Scientist: The target is a bacterial transcriptional regulator of the HxlR family, and the binder is a nanobody.

Target sequence: MKRLRKTYGCPVELSLDFVGGKWKTVILAWLKEAPHRYNELRARLPDISDKVLTERLKDLEMLGLITKAQAPGQPGVQLYLLTERGESLRPVLDALYAWGADMAHELKVSVGTPRPRQRRRYRQEEPEPA

Starting nanobody: EVQLVESGGGLVQPGGSLRLSCAASGRTFGVRFYGWFRQAPGKGRELVASIHVRGDREYYPDSVEGRFTISRDNAKRMVYLQMNSLRAEDTAVYYCAAFKLVGGVLEVQYWGQGTQVTVSS

Folding the sequences together gives this model.
Amino acid sequence: MKRLRKTYGCPVELSLDFVGGKWKTVILAWLKEAPHRYNELRARLPDISDKVLTERLKDLEMLGLITKAQAPGQPGVQLYLLTERGESLRPVLDALYAWGADMAHELKVSVGTPRPRQRRRYRQEEPEPA
Amino acid sequence: EVQLVESGGGLVQPGGSLRLSCAASGRTFGVRFYGWFRQAPGKGRELVASIHVRGDREYYPDSVEGRFTISRDNAKRMVYLQMNSLRAEDTAVYYCAAFKLVGGVLEVQYWGQGTQVTVSS
């Protein structure tokens, strides 16, 4: 676990040690959508250097928020994914996304979406769920 | 605990198709992947498909690639295996499996009871 202070002024300060900073939060936002290989995550974040991405991933692992695991049935394929602690942040990350999307609309700021549910198997069976 | 119940097995001719279903129930929080395994008589269990719980990453070994398709309906808590161009060597008991992250390793933690698939003329 990353080294934390013994006391904080409020719980939000502690939360920011976990999820604060541009890169940690955005990495978590992508990983809540899907597990990623390193190069897939690198592609999501074109402005990050390899050194910084590696450091942030280690920080998130030390905080117990993510781990790297072999993909089922694929020796040599390593995926970054949220731990159970990392998954517990999902409501927080969803709220950040929703608030940011609303603010981007209000301020007329252009944003991309961190929901890359791409249908690689391009199936035109896209029934509208009830 | 997670319960997995397979259905859809049966007897089919070579070249035929079959669709297996797996109903997942119970405390499915924490499941990260679902998979289908098969076990032919006298052999160990072999993974034939896996899918991430949000349906965005699939895997197939070479023996079934292009013939089998795994899919998931998250709202219905169902996992499916569409099997096409079936061959005699696909004859096996097929098991639905749920993977959880345990100690940093994705491991099967829950198995279904299995459904028999027999490919015979």

What does the site look like?

Colleague: Numbering each chain sequentially, it spans target helices bearing E33, E40, E84, E87 and R90, strands bearing T67, A69, L79 and L81, and loops bearing A34, P35 and P72. All the structures and binding effects here are computed predictions, not measurements.

Scientist: What does G30N/D56M do to the starting nanobody?

Colleague: Predicted affinity increases. In CDR1, G30 has no consistent contact, whereas N30 hydrogen-bonds to target E84. In CDR2, D56 rests against target A34, and M56 against E33. Adding a polar contact and removing a negative charge near a glutamate could each help, but this mutant cannot separate them. It becomes the working design.

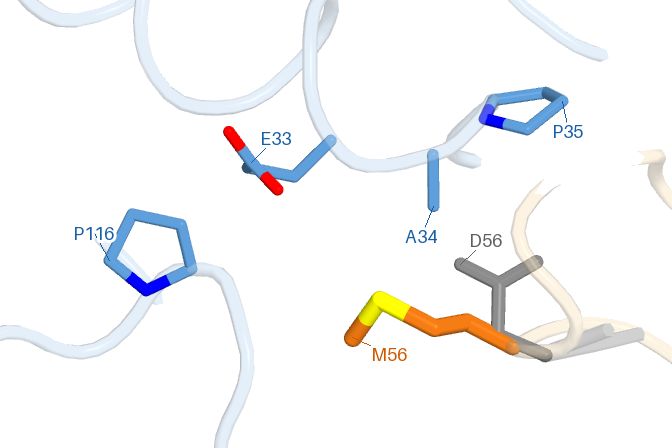
D56M near target E33, A34, P35 and P116, with the old side chain gray, the new one orange and target residues blue. The close-ups each come from a single predicted structure, whose polar contacts are dashed; the text follows the consensus of the predictions, so the two can differ.

Scientist: And adding H52Y/G104S?

Colleague: This mutant is predicted to bind better. In CDR2, H52 touches target P35, while the larger Y52 ring covers A34 too. In CDR3, G104 only grazes the target's strand, but S104 has a hydroxyl and hydrogen-bonds to T67. Binder R54 also trades its hydrogen bond to the target's K32 backbone for a salt bridge with E87, and both R54 and M56 leave E33. Either edit could be responsible, and both join the working design.

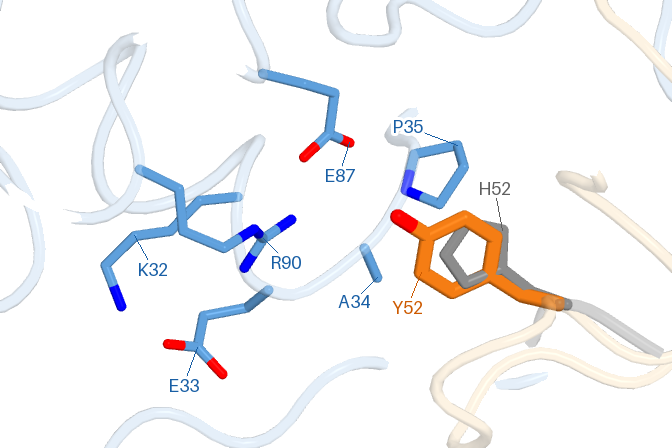
H52Y with target K32, E33, A34, P35, E87 and R90.

Scientist: What about Y52D/L101P?

Colleague: Predicted affinity falls sharply. D52 still touches target P35 but gives up A34, putting a charge where a ring covered nonpolar surface. In CDR3, L101 lies against target T67 and L81, while P101 has no lasting contact and restricts the loop's backbone. The nanobody shifts, and despite some new CDR1 contacts it loses the links from R54 to target E87 and S104 to T67. Neither edit is kept.

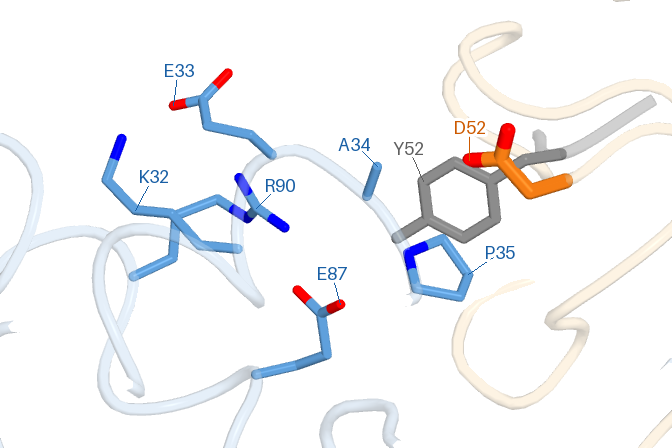
Y52D with target K32, E33, A34, P35, E87 and R90.

Scientist: How does S50P/L106S fare?

Colleague: It is computed to be strongly unfavorable, and the complex is too uncertain to read new contacts from. In the working design, S50 of CDR2 just brushes target P72, while L106 of CDR3 nestles among A69, P72 and L81. Serine would cover less of that hydrophobic patch, and proline might distort the start of CDR2. The working design stands.

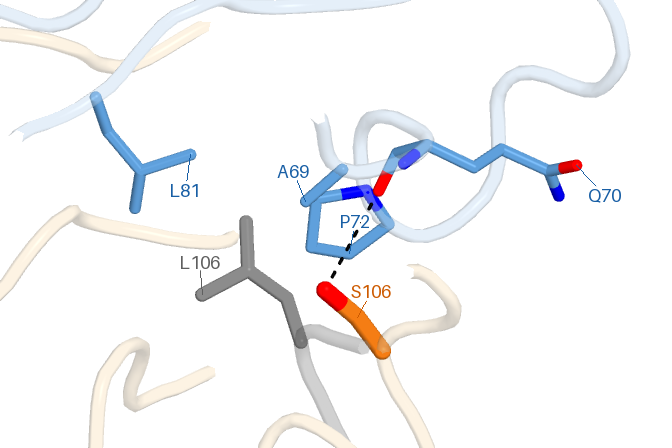
L106S with target A69, Q70, P72 and L81.

Scientist: What happens with E58D/G103K?

Colleague: Predicted affinity is essentially unchanged. E58 in CDR2 only skims target R119, G103 in CDR3 only skims T67, and neither replacement finds a regular partner, suggesting that both positions are peripheral. Binder S104 sits more closely against T67, while R54 loses its salt bridge to target E87, so that bridge alone seems not to decide the outcome. The edits are not carried forward.

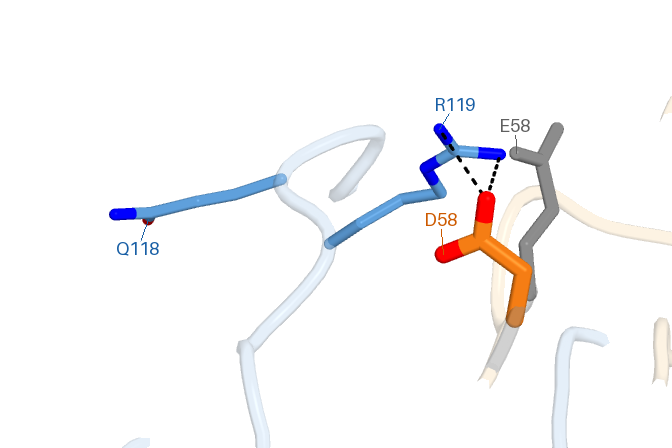
E58D with target Q118 and R119.

Scientist: And R32Y/R54D?

Colleague: The mutant is predicted to bind much worse. In CDR1, Y32 preserves R32's hydrogen bond to the target's L82 backbone and adds contact with L81. D54 reverses a charge, leaving target E87 and R90 to pair with R117. Binder F33, Y52 and R57 lose their contacts with target P35, A34 and L79, respectively. That loosening may outweigh the new salt bridge, though I can't assign it to one edit. Both are dropped.

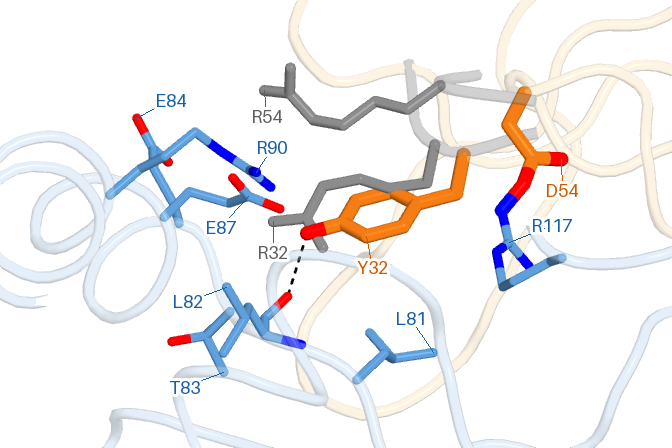
R32Y/R54D with target L81, L82, T83, E84, E87, R90 and R117.

Scientist: What does R57D/L106S give?

Colleague: A large decrease in predicted affinity. R57 in CDR2 forms a salt bridge with target E40, hydrogen-bonds to the P35 backbone and lies along L79. D57 still touches P35 but pairs with target R117 and R120 instead. S106 swaps leucine's hydrophobic contacts for a hydrogen bond to the target's Q70 backbone. The pose moves, breaking the hydrogen bonds of binder R32 and S104. The new polar contacts apparently don't compensate, so we keep the working design.

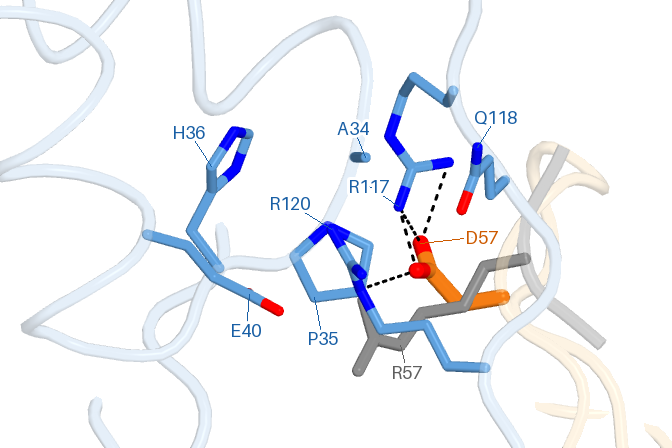
R57D with target A34, P35, H36, E40, R117, Q118 and R120.

Scientist: How about S104M/L106V?

Colleague: That pair is computed to be very unfavorable. M104 loses serine's hydrogen bond to target T67 and hardly meets the strand. V106 is hydrophobic but shorter than leucine, and only grazes target A69, Q70, P72 and L81, so reach probably matters too. Binder F33 also comes off target P35, and L101 off L81. Neither edit stays.

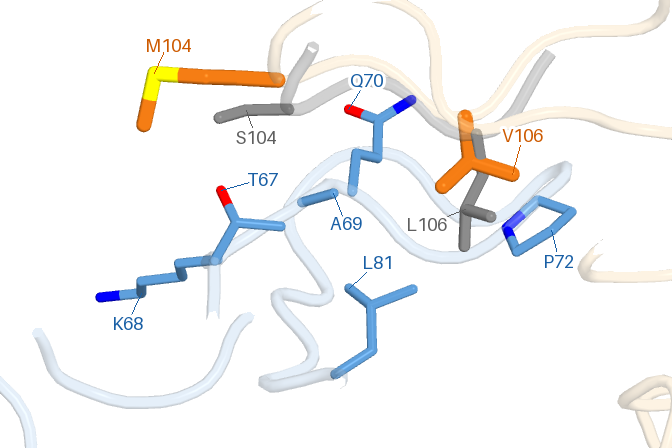
S104M/L106V with target T67, K68, A69, Q70, P72 and L81.

Scientist: And G103P/S104M?

Colleague: Predicted affinity decreases steeply. P103 lacks even glycine's light touch on target T67, and M104 again forfeits the hydrogen bond there. A new salt bridge from framework E65 to target R123 doesn't rescue it. This time L106 is intact, which casts suspicion on methionine, but proline could also be straining the CDR3 turn. The working design is unchanged.

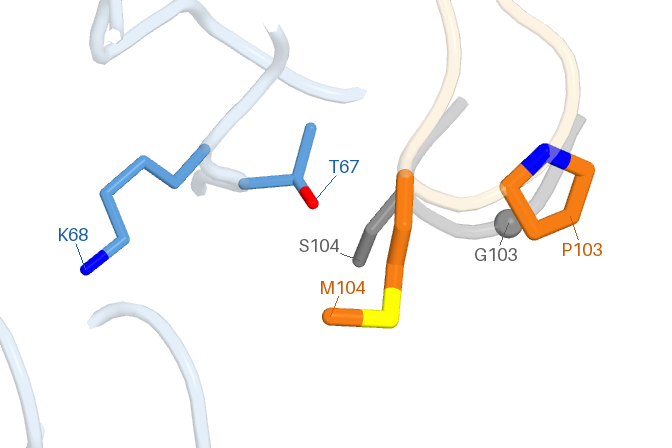
G103P/S104M with target T67 and K68.

Scientist: What is the result for R54K/R57M?

Colleague: It is predicted to bind worse. K54 retains the salt bridge with target E87 and still sits near the like-charged R90, but no longer rests against it as arginine does. M57 touches target P35, L79 and Y122, yet lacks the E40 salt bridge and the P35 backbone hydrogen bond. Those missing polar contacts are a plausible cause, though lysine may contribute. Both arginines remain.

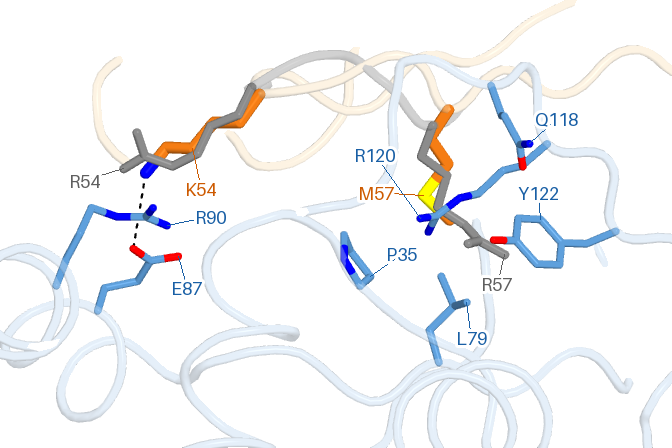
R54K/R57M with target P35, L79, E87, R90, Q118, R120 and Y122.

Scientist: What about F33K/R54Y?

Colleague: Predicted affinity falls a long way, and no reliable binding arrangement emerges. In the working design, F33 of CDR1 lies against target P35 and P72, and proline rings suit an aromatic partner. Lysine would bring a charge to that nonpolar surface, while Y54 could not form a salt bridge with target E87. That is inference from the old contacts alone. Both edits are set aside.

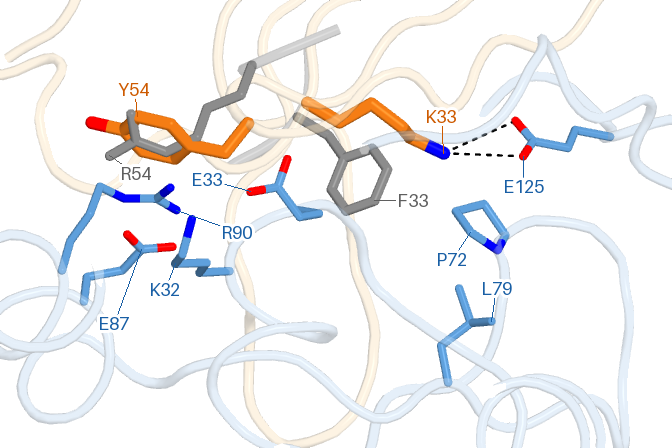
F33K/R54Y with target K32, E33, P72, L79, E87, R90 and E125.

Scientist: And R54M/F99V?

Colleague: The combination is computed to be unfavorable. M54 loses the salt bridge and makes only glancing contact with target E33 and R90, although binder Y52 now hydrogen-bonds to E87. In CDR3, V99 touches target P72 as F99 does, but with a smaller side chain. Framework L47 slides from target P72 to G73, while binder R57 leaves L79 and L101 leaves L81. The nonpolar fit seems to loosen, and neither edit is retained.

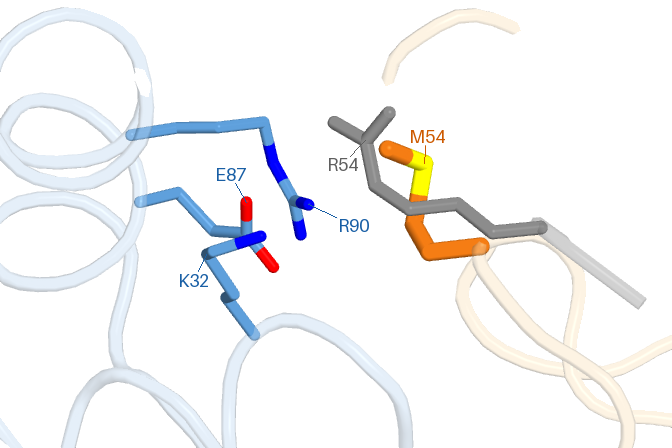
R54M with target K32, E87 and R90.

Scientist: How does R32A/L106R come out?

Colleague: It is predicted to bind far worse, with no dependable placement on the target. Alanine removes most of the side chain at a position that hydrogen-bonds to the target's L82 backbone. R106 would bring a long, charged group to the hydrophobic patch of target A69, P72 and L81. Either could be disruptive, and we keep neither.

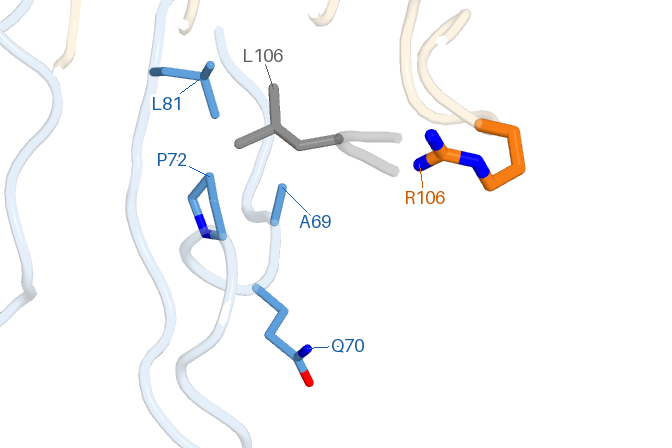
L106R, superimposed on the working design's pose, with target A69, Q70, P72 and L81.

Scientist: What does R54S/F99L do?

Colleague: Predicted affinity decreases. S54 is short and neutral, losing target E87 and R90 and scarcely reaching E33. L99 maintains contact with target P72, but the nanobody shifts. Losing arginine's reach or phenylalanine's flat face might let it move, though the contacts don't show which. The working design stays.

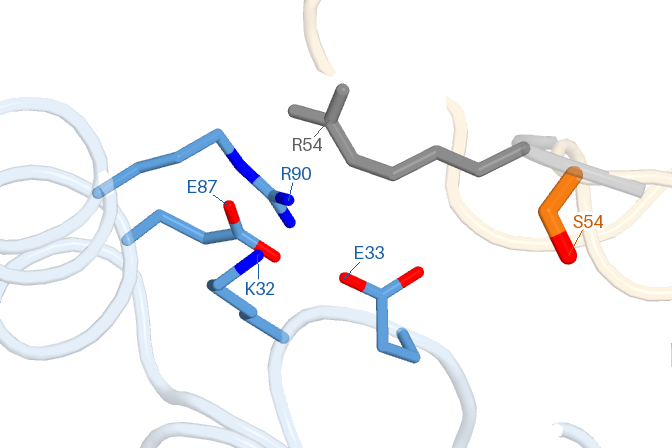
R54S with target K32, E33, E87 and R90.

Scientist: And R57I/S104G?

Colleague: Predicted affinity falls. I57 touches target A34, P35, R120 and Y122, but gives up the E40 salt bridge, the backbone hydrogen bond and L79. G104 undoes the earlier edit and loses the hydrogen bond to target T67. Binder N30 bonds to target E84 again and framework E65 pairs with R121, apparently without making up the difference. These edits are discarded.

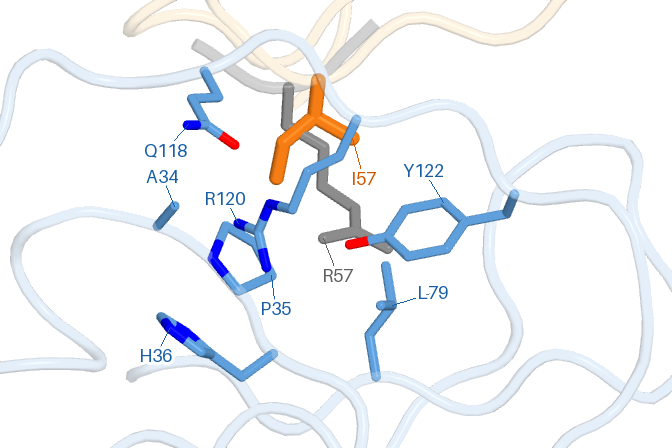
R57I with target A34, P35, H36, L79, Q118, R120 and Y122.

Scientist: Which design is best overall?

Colleague: The one with G30N/H52Y/D56M/G104S, which is predicted to bind far better than the start and has a confidently modelled interface. In it, M56 rests on target P116, and N30's bond to target E84 is not a steady feature.

Final nanobody: EVQLVESGGGLVQPGGSLRLSCAASGRTFNVRFYGWFRQAPGKGRELVASIYVRGMREYYPDSVEGRFTISRDNAKRMVYLQMNSLRAEDTAVYYCAAFKLVGSVLEVQYWGQGTQVTVSS

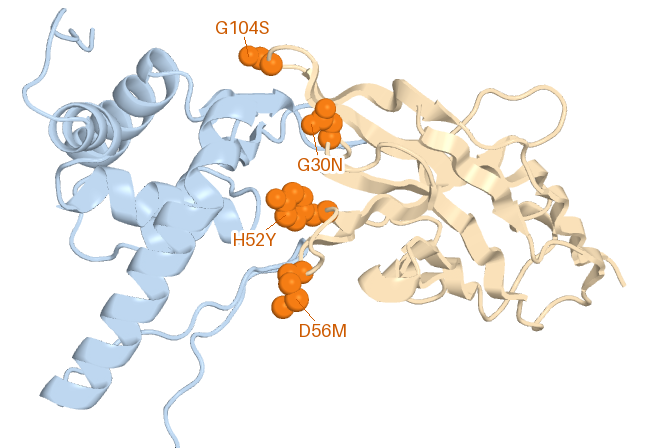
The whole final complex, with the target pale blue, the binder pale orange and side chains that differ from the start as orange spheres.

Scientist: So what does this target want from a binder?

Colleague: The edits all come in pairs, so single-position preferences are inferences. The predictions favor aromatic side chains at binder positions 33, 52 and 99, covering target A34, P35 and P72, with framework L47 also against P72. They favor leucines at 101 and 106 over the patch around target L81.

Around that nonpolar core, they favor binder R57 reaching target E40 and the P35 backbone, R54 beside E87 and R90, and a small hydrogen-bonding serine at 104 for T67. Binder position 32 supplies a hydrogen bond to the target's L82 backbone, while 58 and 103 appear to tolerate aspartate and lysine, respectively.

They argue against shrinking or charging the nonpolar side chains, replacing R54 or R57, putting methionine at 104, and introducing proline at 50, 101 or 103. New salt bridges to the target's arginine-rich tail do not appear to repay contacts lost at the main site.